Our target is a bacterial glucose 1-dehydrogenase, an enzyme that oxidizes glucose using NAD(P)+. Its site is built mostly from loops and helices, with hydrophobic and aromatic patches interspersed with charged side chains.

Here is the target sequence: MSYVPDLTEKIAIVTGGGKGIGKAIALGLAKCGAKVVIAARTVPEIEAVADEIRSTGGSAHAKMTDLTQSDQIDALVQEAVNVFGGVDILVNNAARSFLRPLIDLREDGFDKIFDTNVKGTFLLSRAAAKIMMQRGGGRIVNVTTVGAERGGPMMGAYFASKAAVKMLTMCMATEWASMNILVNAVGPGITRTHFSQPIWTNPELERQLVSHIPQGRIAEPEDIVGAVLFLCSDAASFITGQTIYVDGGTLATGA

And here is our starting design, a three-helix minibinder of 63 residues: MTKEEMKMDSQQILDFQKKDYKEEMGVDMTEKDAKNLYKAIAKAVKKAGEEGDPTDLYYLFTL

The two are predicted to dock like this:
Amino acid sequence: MSYVPDLTEKIAIVTGGGKGIGKAIALGLAKCGAKVVIAARTVPEIEAVADEIRSTGGSAHAKMTDLTQSDQIDALVQEAVNVFGGVDILVNNAARSFLRPLIDLREDGFDKIFDTNVKGTFLLSRAAAKIMMQRGGGRIVNVTTVGAERGGPMMGAYFASKAAVKMLTMCMATEWASMNILVNAVGPGITRTHFSQPIWTNPELERQLVSHIPQGRIAEPEDIVGAVLFLCSDAASFITGQTIYVDGGTLATGA
Amino acid sequence: MTKEEMKMDSQQILDFQKKDYKEEMGVDMTEKDAKNLYKAIAKAVKKAGEEGDPTDLYYLFTL
């Protein structure tokens, strides 16, 4: 049975909410009664998600946001306040990556990854926390990756950025616990998204790859949602600074 | 998997990454960078196909 907490009247911001894991999270929050602001760079995608939520009776608002732009981060939080009256839940899911051996990664590529994934996450979390303080608390869920725990080729800057977000999760949790702001992370394994398309459009590559996953399949975006909803709920009221890995057992194996 | 199949898979992955790079960075990947990226992809594909070790391939597609 799916866990469906009551998030009625909670106001949530989901970054990267136009597709993939972020879309699934936005839909899940709305099904629990949350009012959802869906932020991303691609307007048609976030408008489509907002329309989907509204078509089932939910409340949603799309807001174009580029996390490298601090004025757009501030505008995003202000928009949630203007449209829905506050912020209670922030899901930091938006991120940028490109495959590059570290020896070939240019400084501007490194900066784009860190400006989006680390600085953008921090600035948005800080802006949201200021609103949450005024509302008696809140929940922040950072979407990281199993790659924050294990290195691999060509993803080095991206994995480093997600390891930094894992550390920021712990530090924000420590500093903001007294204000009833709980900050946690969810670390997906490989998930059926646009990014992993070369694998799931090639049955032979997928078959080889899933042999590494104890549950024997790659995740669907919907597999990530339950942990996010749990961390946003009253059931998680004594959990802060933690990471839940949703990887079908991959990190648990020594293979 | 045959040597030719692994080459085809590696080129398909490279082509996808070149398109993704253009979308993210607004410019084409240089030929030098594309060659270096191909070598790294091919190594991961080879480990999966010849050695039965898909670890590097797994992390290449794990955001």
């Amino acid at each position: 049975m799916s866990y469906v907490p009551d998030l009625t009247e909670k106001i949530a911001i989901v970054t990267g909410g136009g597709k993939g894991i972020g879309k699934a999270i936005a839909l899940g929050l709305a099904k629990c009664g949350a009012k959802v602001v869906i932020a991303a760079r691609t307007v048609p995608e976030i408008e489509a998600v907002a329309d989907e939520i509204r078509s089932t009776g939910g409340s949603a608002h799309a807001k174009m946001t580029d996390l490298t732009q601090s004025d757009q981060i501030d505008a995003l939080v202000q928009e949630a306040v203007n449209v829905f009256g506050g912020v209670d839940i922030l899901v930091n899911n938006a991120a940028r990556s490109f495959l590059r051996p570290l020896i070939d990664l240019r400084e501007d590529g490194f900066d784009k990854i860190f400006d989006t994934n680390v600085k953008g996450t921090f600035l948005l979390s800080r802006a949201a926390a200021k609103i949450m303080m005024q509302r008696g608390g809140g929940r922040i869920v950072n979407v990281t990756t199993v790659g924050a725990e294990r290195g691999g080729p060509m993803m080095g800057a991206y994995f480093a950025s997600k390891a930094a977000v894992k550390m920021l999760t712990m530090c924000m949790a420590t500093e903001w616990a007294s204000m009833n702001i709980l900050v946690n992370a969810v670390g997906p394994g490989i998930t059926r998204t646009h990014f992993s398309q070369p694998i799931w459009t090639n049955p032979e590559l997928e078959r080889q790859l899933v042999s590494h996953i104890p549950q024997g399949r790659i995740a669907e975006p919907e597999d990530i949602v339950g942990a996010v909803l749990f961390l946003c709920s009253d059931a998680a009221s004594f959990i802060t600074g933690q990471t839940i890995y949703v990887d079908g057992g991959t990190l648990a194996t020594g293979a | 998997m045959t040597k030719e199949e692994m080459k085809m898979d590696s080129q398909q992955i490279l082509d996808f990454q070149k398109k993704d790079y253009k979308e993210e960075m607004g410019v084409d990947m240089t030929e030098k960078d594309a060659k270096n990226l191909y070598k790294a992809i091919a190594k991961a594909v080879k480990k999966a196909g010849e050695e039965g070790d898909p670890t590097d391939l797994y992390y290449l597609f794990t955001l």

Every structure and every shift in binding comes from computation, not experiment. Each candidate is compared with the best design so far, which we call the parent sequence.

Following p.Thr55Ser + p.Leu63Met, the target is predicted to be bound about as well as by the parent sequence, which we keep. Binder position 55 gives up target His212. At the binder's tip, methionine retains target Tyr158 and Phe195 and adds Ala95, Arg96 and Ser97, but loses a backbone hydrogen bond to Thr145. Gains and losses may cancel.

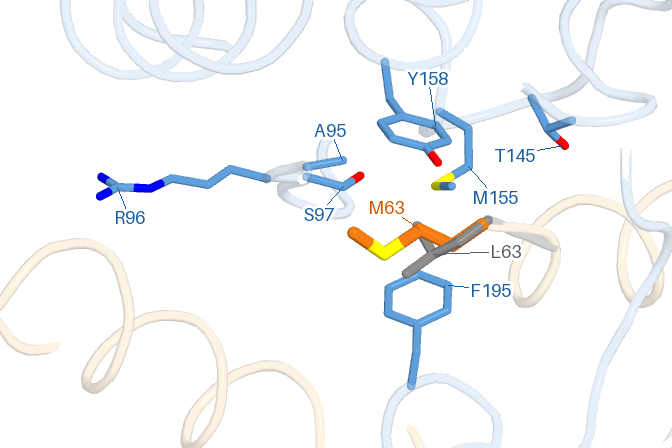
Here p.Leu63Met appears with the old side chain gray, the new one orange, and target residues including Tyr158 and Phe195 blue. Only one of the repeated predictions is pictured each time, with dashes for its possible hydrogen bonds; only those that persist from model to model count as bonds in the text.

Next we examine p.Gly49Ser + p.Asp56Val, which diminishes predicted binding. Binder Ser49 finds no lasting partner, while Val56 keeps target Pro153 and adds Met154. Farther away, binder Phe16 and Tyr21 lose some of their contacts, so a local hydrophobic gain may come at a cost along the first helix.

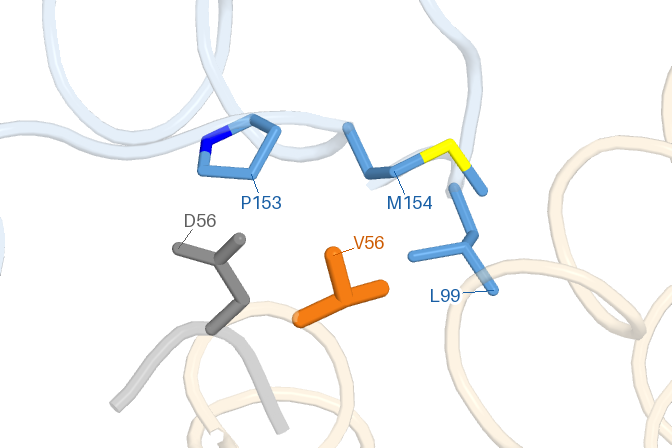
This is p.Asp56Val beside target Leu99, Pro153 and Met154.

In silico, the affinity of p.Met29Gln + p.Ala48Leu falls far below that of the parent sequence. Originally, binder Met29 rests against target Arg100, and binder Ala48 just grazes target Gln208. The candidate cannot be placed reliably, so contacts cannot tell us which mutation does the damage.

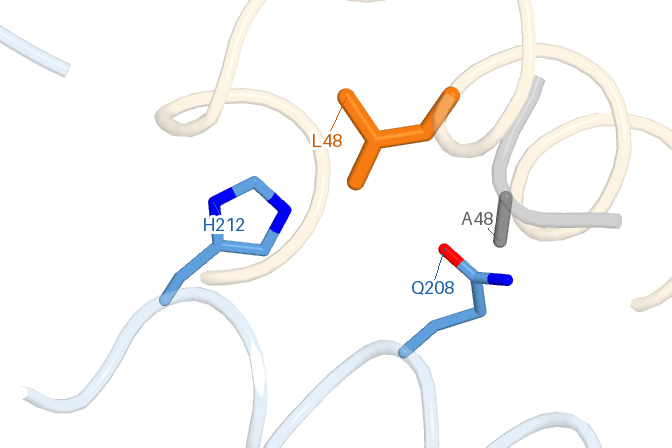
We see p.Ala48Leu with target Gln208 and His212.

Against the target, p.Tyr59Phe + p.Thr62Ser is expected to perform worse than the parent sequence. Without its hydroxyl, the binder's ring still meets target Val146, Gly147, Arg150 and Phe159. Binder position 62 trades target Gly189 for a backbone hydrogen bond to Thr145. Third-helix contacts with target His212 and Pro153 also disappear, which may contribute.

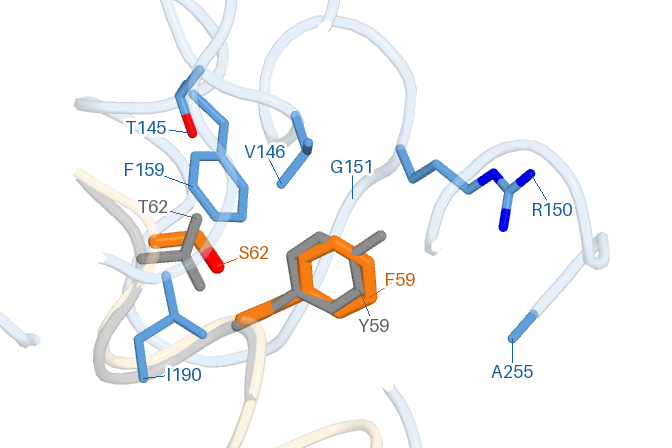
Here p.Tyr59Phe + p.Thr62Ser sits among target Thr145, Val146, Arg150 and Phe159.

Relative to the parent sequence, p.Thr62Tyr seems to disfavor complex formation in the model. The binder's threonine lies against target Gly189; tyrosine instead reaches Val146, Gly147, Phe159 and Ile190. Binder Tyr59 already uses much of that surface, so a second ring may crowd it. Touching more of the target is no guarantee of improvement.

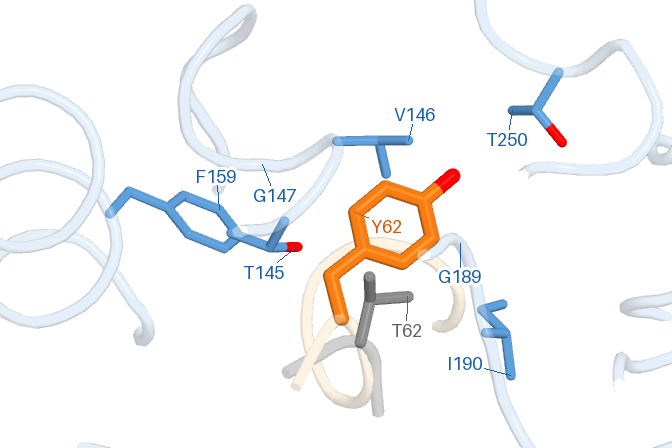
This view shows p.Thr62Tyr with target Val146, Phe159, Gly189 and Ile190.

The p.Asp9Thr + p.Ile41Met candidate is predicted to associate less readily than the parent sequence. Binder Thr9 keeps the hydrogen bond to target Asn202 but leaves Leu205. Binder Met41 settles onto target Met154 as binder Leu37 comes off it, so that apparent gain may be only an exchange.

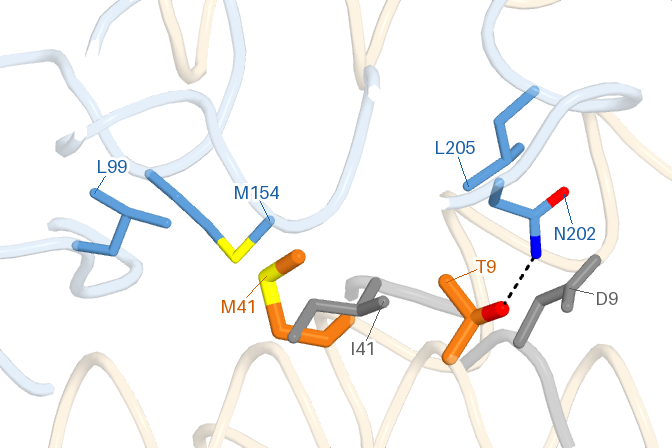
We see p.Asp9Thr + p.Ile41Met with target Leu99, Met154, Asn202 and Leu205.

After p.Tyr21Trp + p.Phe61Tyr, the target is expected to be bound far less well than by the parent sequence. Beforehand, binder Tyr21 leans on target Arg100, and binder Phe61 fits against target Ser196, Pro198 and Ile199. No dependable arrangement emerges afterward. Extra bulk, or a hydroxyl on a largely nonpolar patch, could be responsible.

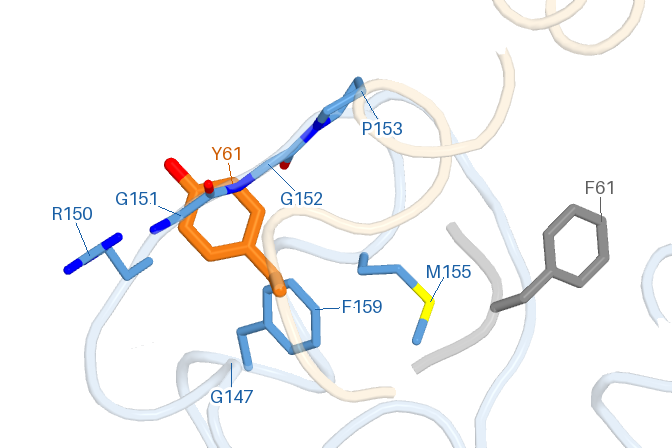
Laid onto the parent's pose, p.Phe61Tyr is drawn with target Arg150, Pro153, Met155 and Phe159.

Now consider p.Ala48Gly + p.Asp56Gly, which sharply diminishes computed binding. In the parent sequence, these positions brush target Gln208 and rest on target Pro153, respectively; the candidate's placement is uncertain. Both lie in binder helices, which glycine's flexibility could destabilize.

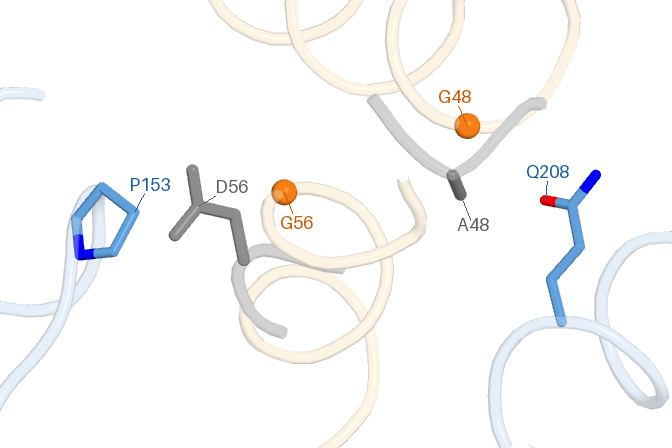
Here is p.Ala48Gly + p.Asp56Gly near target Pro153 and Gln208.

For p.Tyr21Glu + p.Ala40Ser, modelled affinity declines steeply from that of the parent sequence. Glutamate might look like a natural partner for target Arg100, but it removes the ring lying against that residue. Serine adds polarity where the binder meets target Met154. Either could hurt, and we have no trustworthy complex to decide.

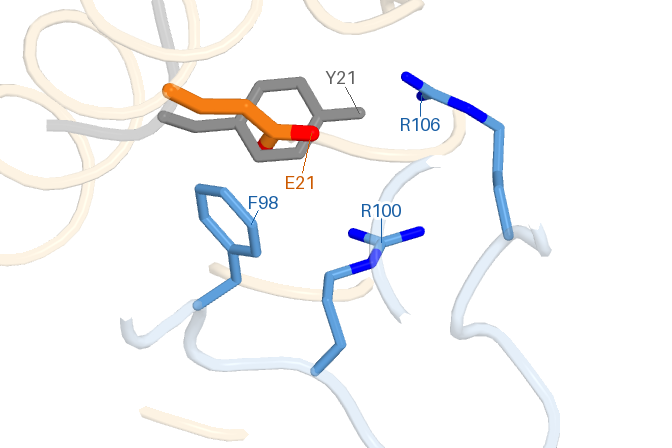
This is p.Tyr21Glu with target Phe98, Arg100 and Arg106.

The p.Ile13Ser + p.Tyr21Ala form is predicted to perform far worse than the parent sequence. Binder Ile13 only skims target Pro198 and Leu205, while alanine removes the ring beside target Arg100. Again, the binding geometry is unresolved. The repeated losses implicate binder Tyr21, though each involves a second mutation.

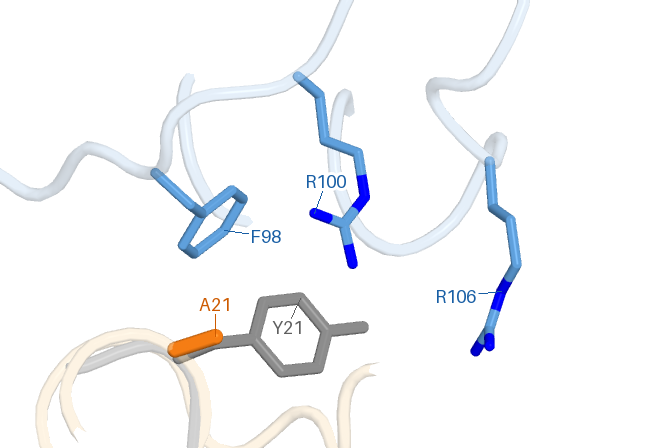
Superimposed on the parent's pose, p.Tyr21Ala appears with target Phe98, Arg100 and Arg106.

Compared with the parent sequence, p.Leu60Ala is predicted to favor complex formation. Leucine presses on target Leu99, Pro153 and Met154, whereas alanine makes only glancing contacts. Yet neighboring binder Tyr59 now reaches target Ala255 and hydrogen-bonds to its backbone, and binder Met25 gains target Asp108. Perhaps a smaller side chain lets the helix seat more comfortably. We carry this mutation forward.

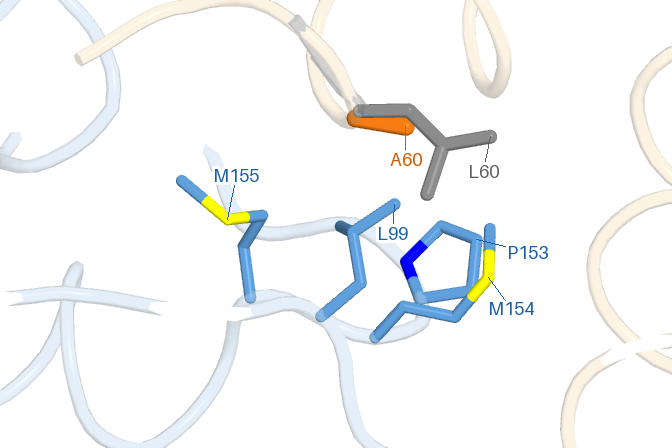
We see p.Leu60Ala beside target Leu99, Pro153, Met154 and Met155.

With p.Tyr59Trp, the binder is expected to associate less readily than this new parent sequence. Tryptophan keeps most of tyrosine's neighbors and adds target Gly152, but loses target Ala255, including the backbone hydrogen bond. Together with the earlier phenylalanine candidate, this suggests the site prefers a ring bearing a hydroxyl.

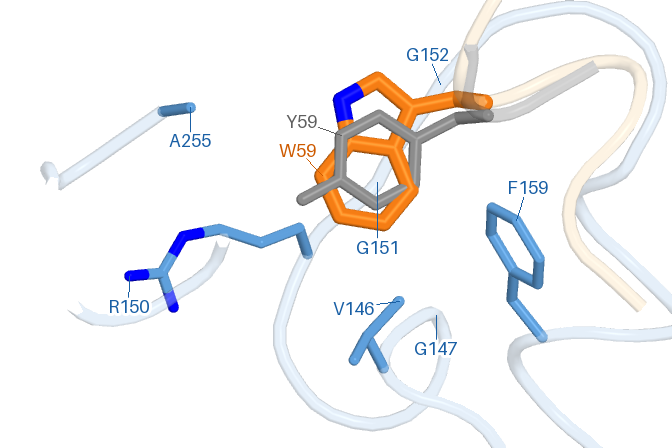
Here p.Tyr59Trp is shown with target Val146, Arg150, Phe159 and Ala255.

Following p.Met1Ser + p.Phe61Trp, the target is predicted to be bound far more weakly than by the parent sequence. There, binder Met1 touches target Glu204 and Gln208, and binder Phe61 nestles among target Leu99, Ser196, Pro198 and Ile199. The candidate has no convincing placement. Both enlargements of position 61 accompany large losses, suggesting limited room without proving it.

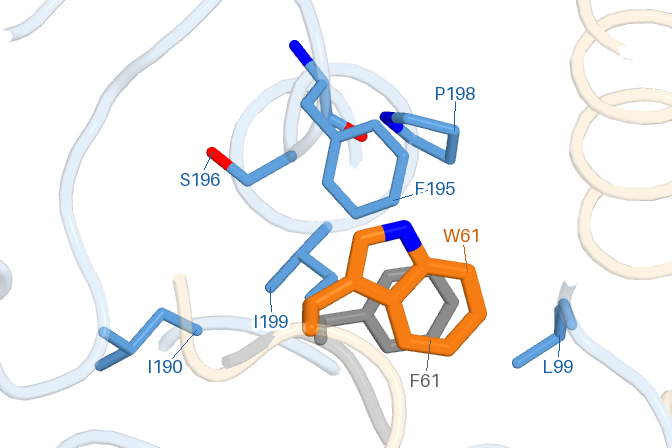
This view shows p.Phe61Trp with target Leu99, Phe195, Pro198 and Ile199.

We turn to p.Asp9Tyr + p.Asp20Ile, which enhances predicted binding. Binder Tyr9 lies against target Asn202 and Leu205, and binder Gln12 takes over hydrogen bonding to that asparagine. Binder Ile20 engages target Phe98, which aspartate scarcely reaches, and binder Gln17 gains a hydrogen bond to the backbone of target Leu99. Replacing carboxylates beside hydrophobic surfaces plausibly outweighs hydrogen bonds lost elsewhere, though we cannot divide the credit. Both mutations join the parent sequence.

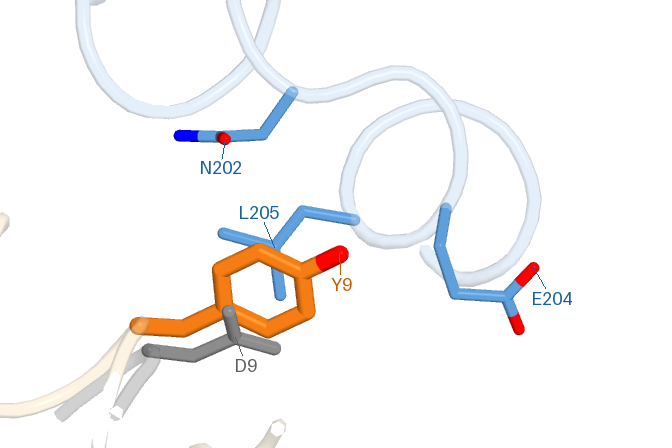
Here is p.Asp9Tyr beside target Asn202, Glu204 and Leu205.

In silico, p.Pro54Arg + p.Thr62Asn has far lower affinity than the parent sequence. Binder position 54 leaves target Gln208 and Leu209 for Ala255, bringing a positive charge near target Arg150. Binder Asn62 keeps target Gly189 and adds hydrogen bonds with Thr145 and Ile190. Repulsion and the loss of proline's rigidity may overwhelm those additions.

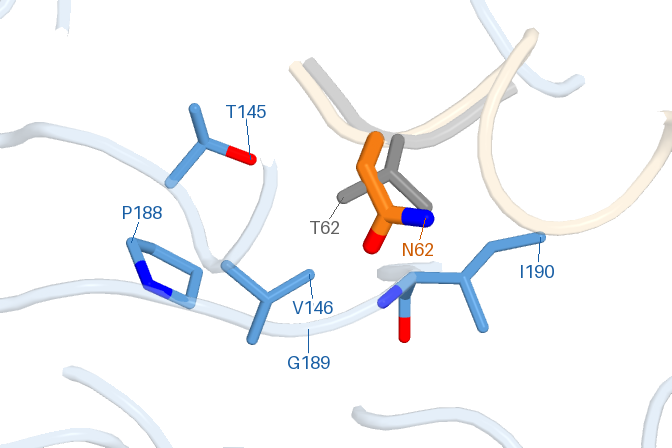
We see p.Thr62Asn with target Thr145, Val146, Gly189 and Ile190.

Against the target, p.Asp33Ala + p.Thr62Ser is predicted to perform on a par with the parent sequence, which stays. Alanine forfeits salt bridges to target Arg100 and Arg106, while serine again exchanges target Gly189 for Thr145. Binder Asn36 regains a hydrogen bond to target Asp104. The salt bridges may be dispensable, or their loss may be offset.

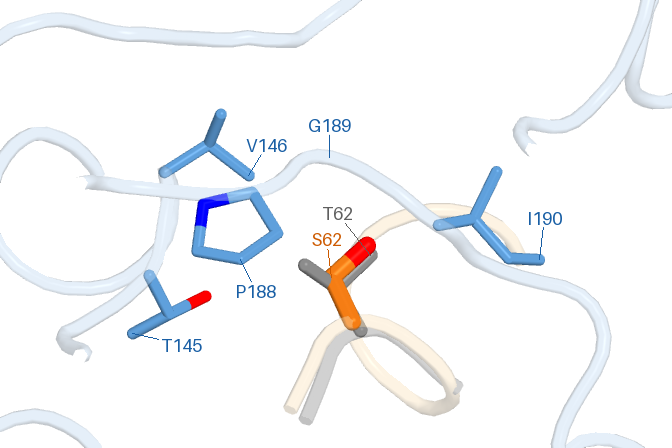
This is p.Thr62Ser among target Thr145, Pro188, Gly189 and Ile190.

The best design overall is therefore p.Asp9Tyr + p.Asp20Ile + p.Leu60Ala, predicted to bind far better than the start, with a confidently modelled interface.

Its sequence is: MTKEEMKMYSQQILDFQKKIYKEEMGVDMTEKDAKNLYKAIAKAVKKAGEEGDPTDLYYAFTL

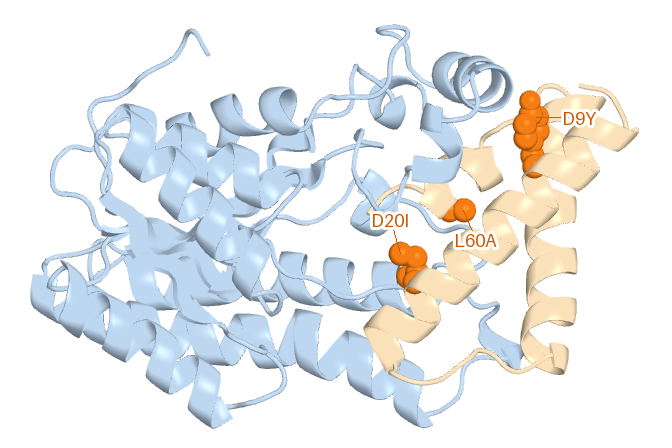
The whole complex shows the target in pale blue and the binder in pale orange, with the p.Asp9Tyr + p.Asp20Ile + p.Leu60Ala side chains as orange spheres.

So what does this target want? Along the binder's first helix, the predictions favor tyrosine at 9 together with isoleucine at 20, covering target Leu205 and Phe98, and keeping Tyr21 against target Arg100. Binder Phe16 supplies further packing and Glu24 pairs with target Arg41 and Arg96, although neither is varied here.

Around the third helix, they favor keeping binder Pro54, a tyrosine at 59, a small alanine at 60, phenylalanine at 61, and compact threonine or possibly serine at 62. Binder Tyr58, also untested, spans target Ile190, Leu209 and Ile213. The predictions argue against larger rings at binder positions 59 and 62 and, less certainly because those mutations come in pairs, against enlarging 61, placing glycines in helices, or bringing positive charge toward target Arg150.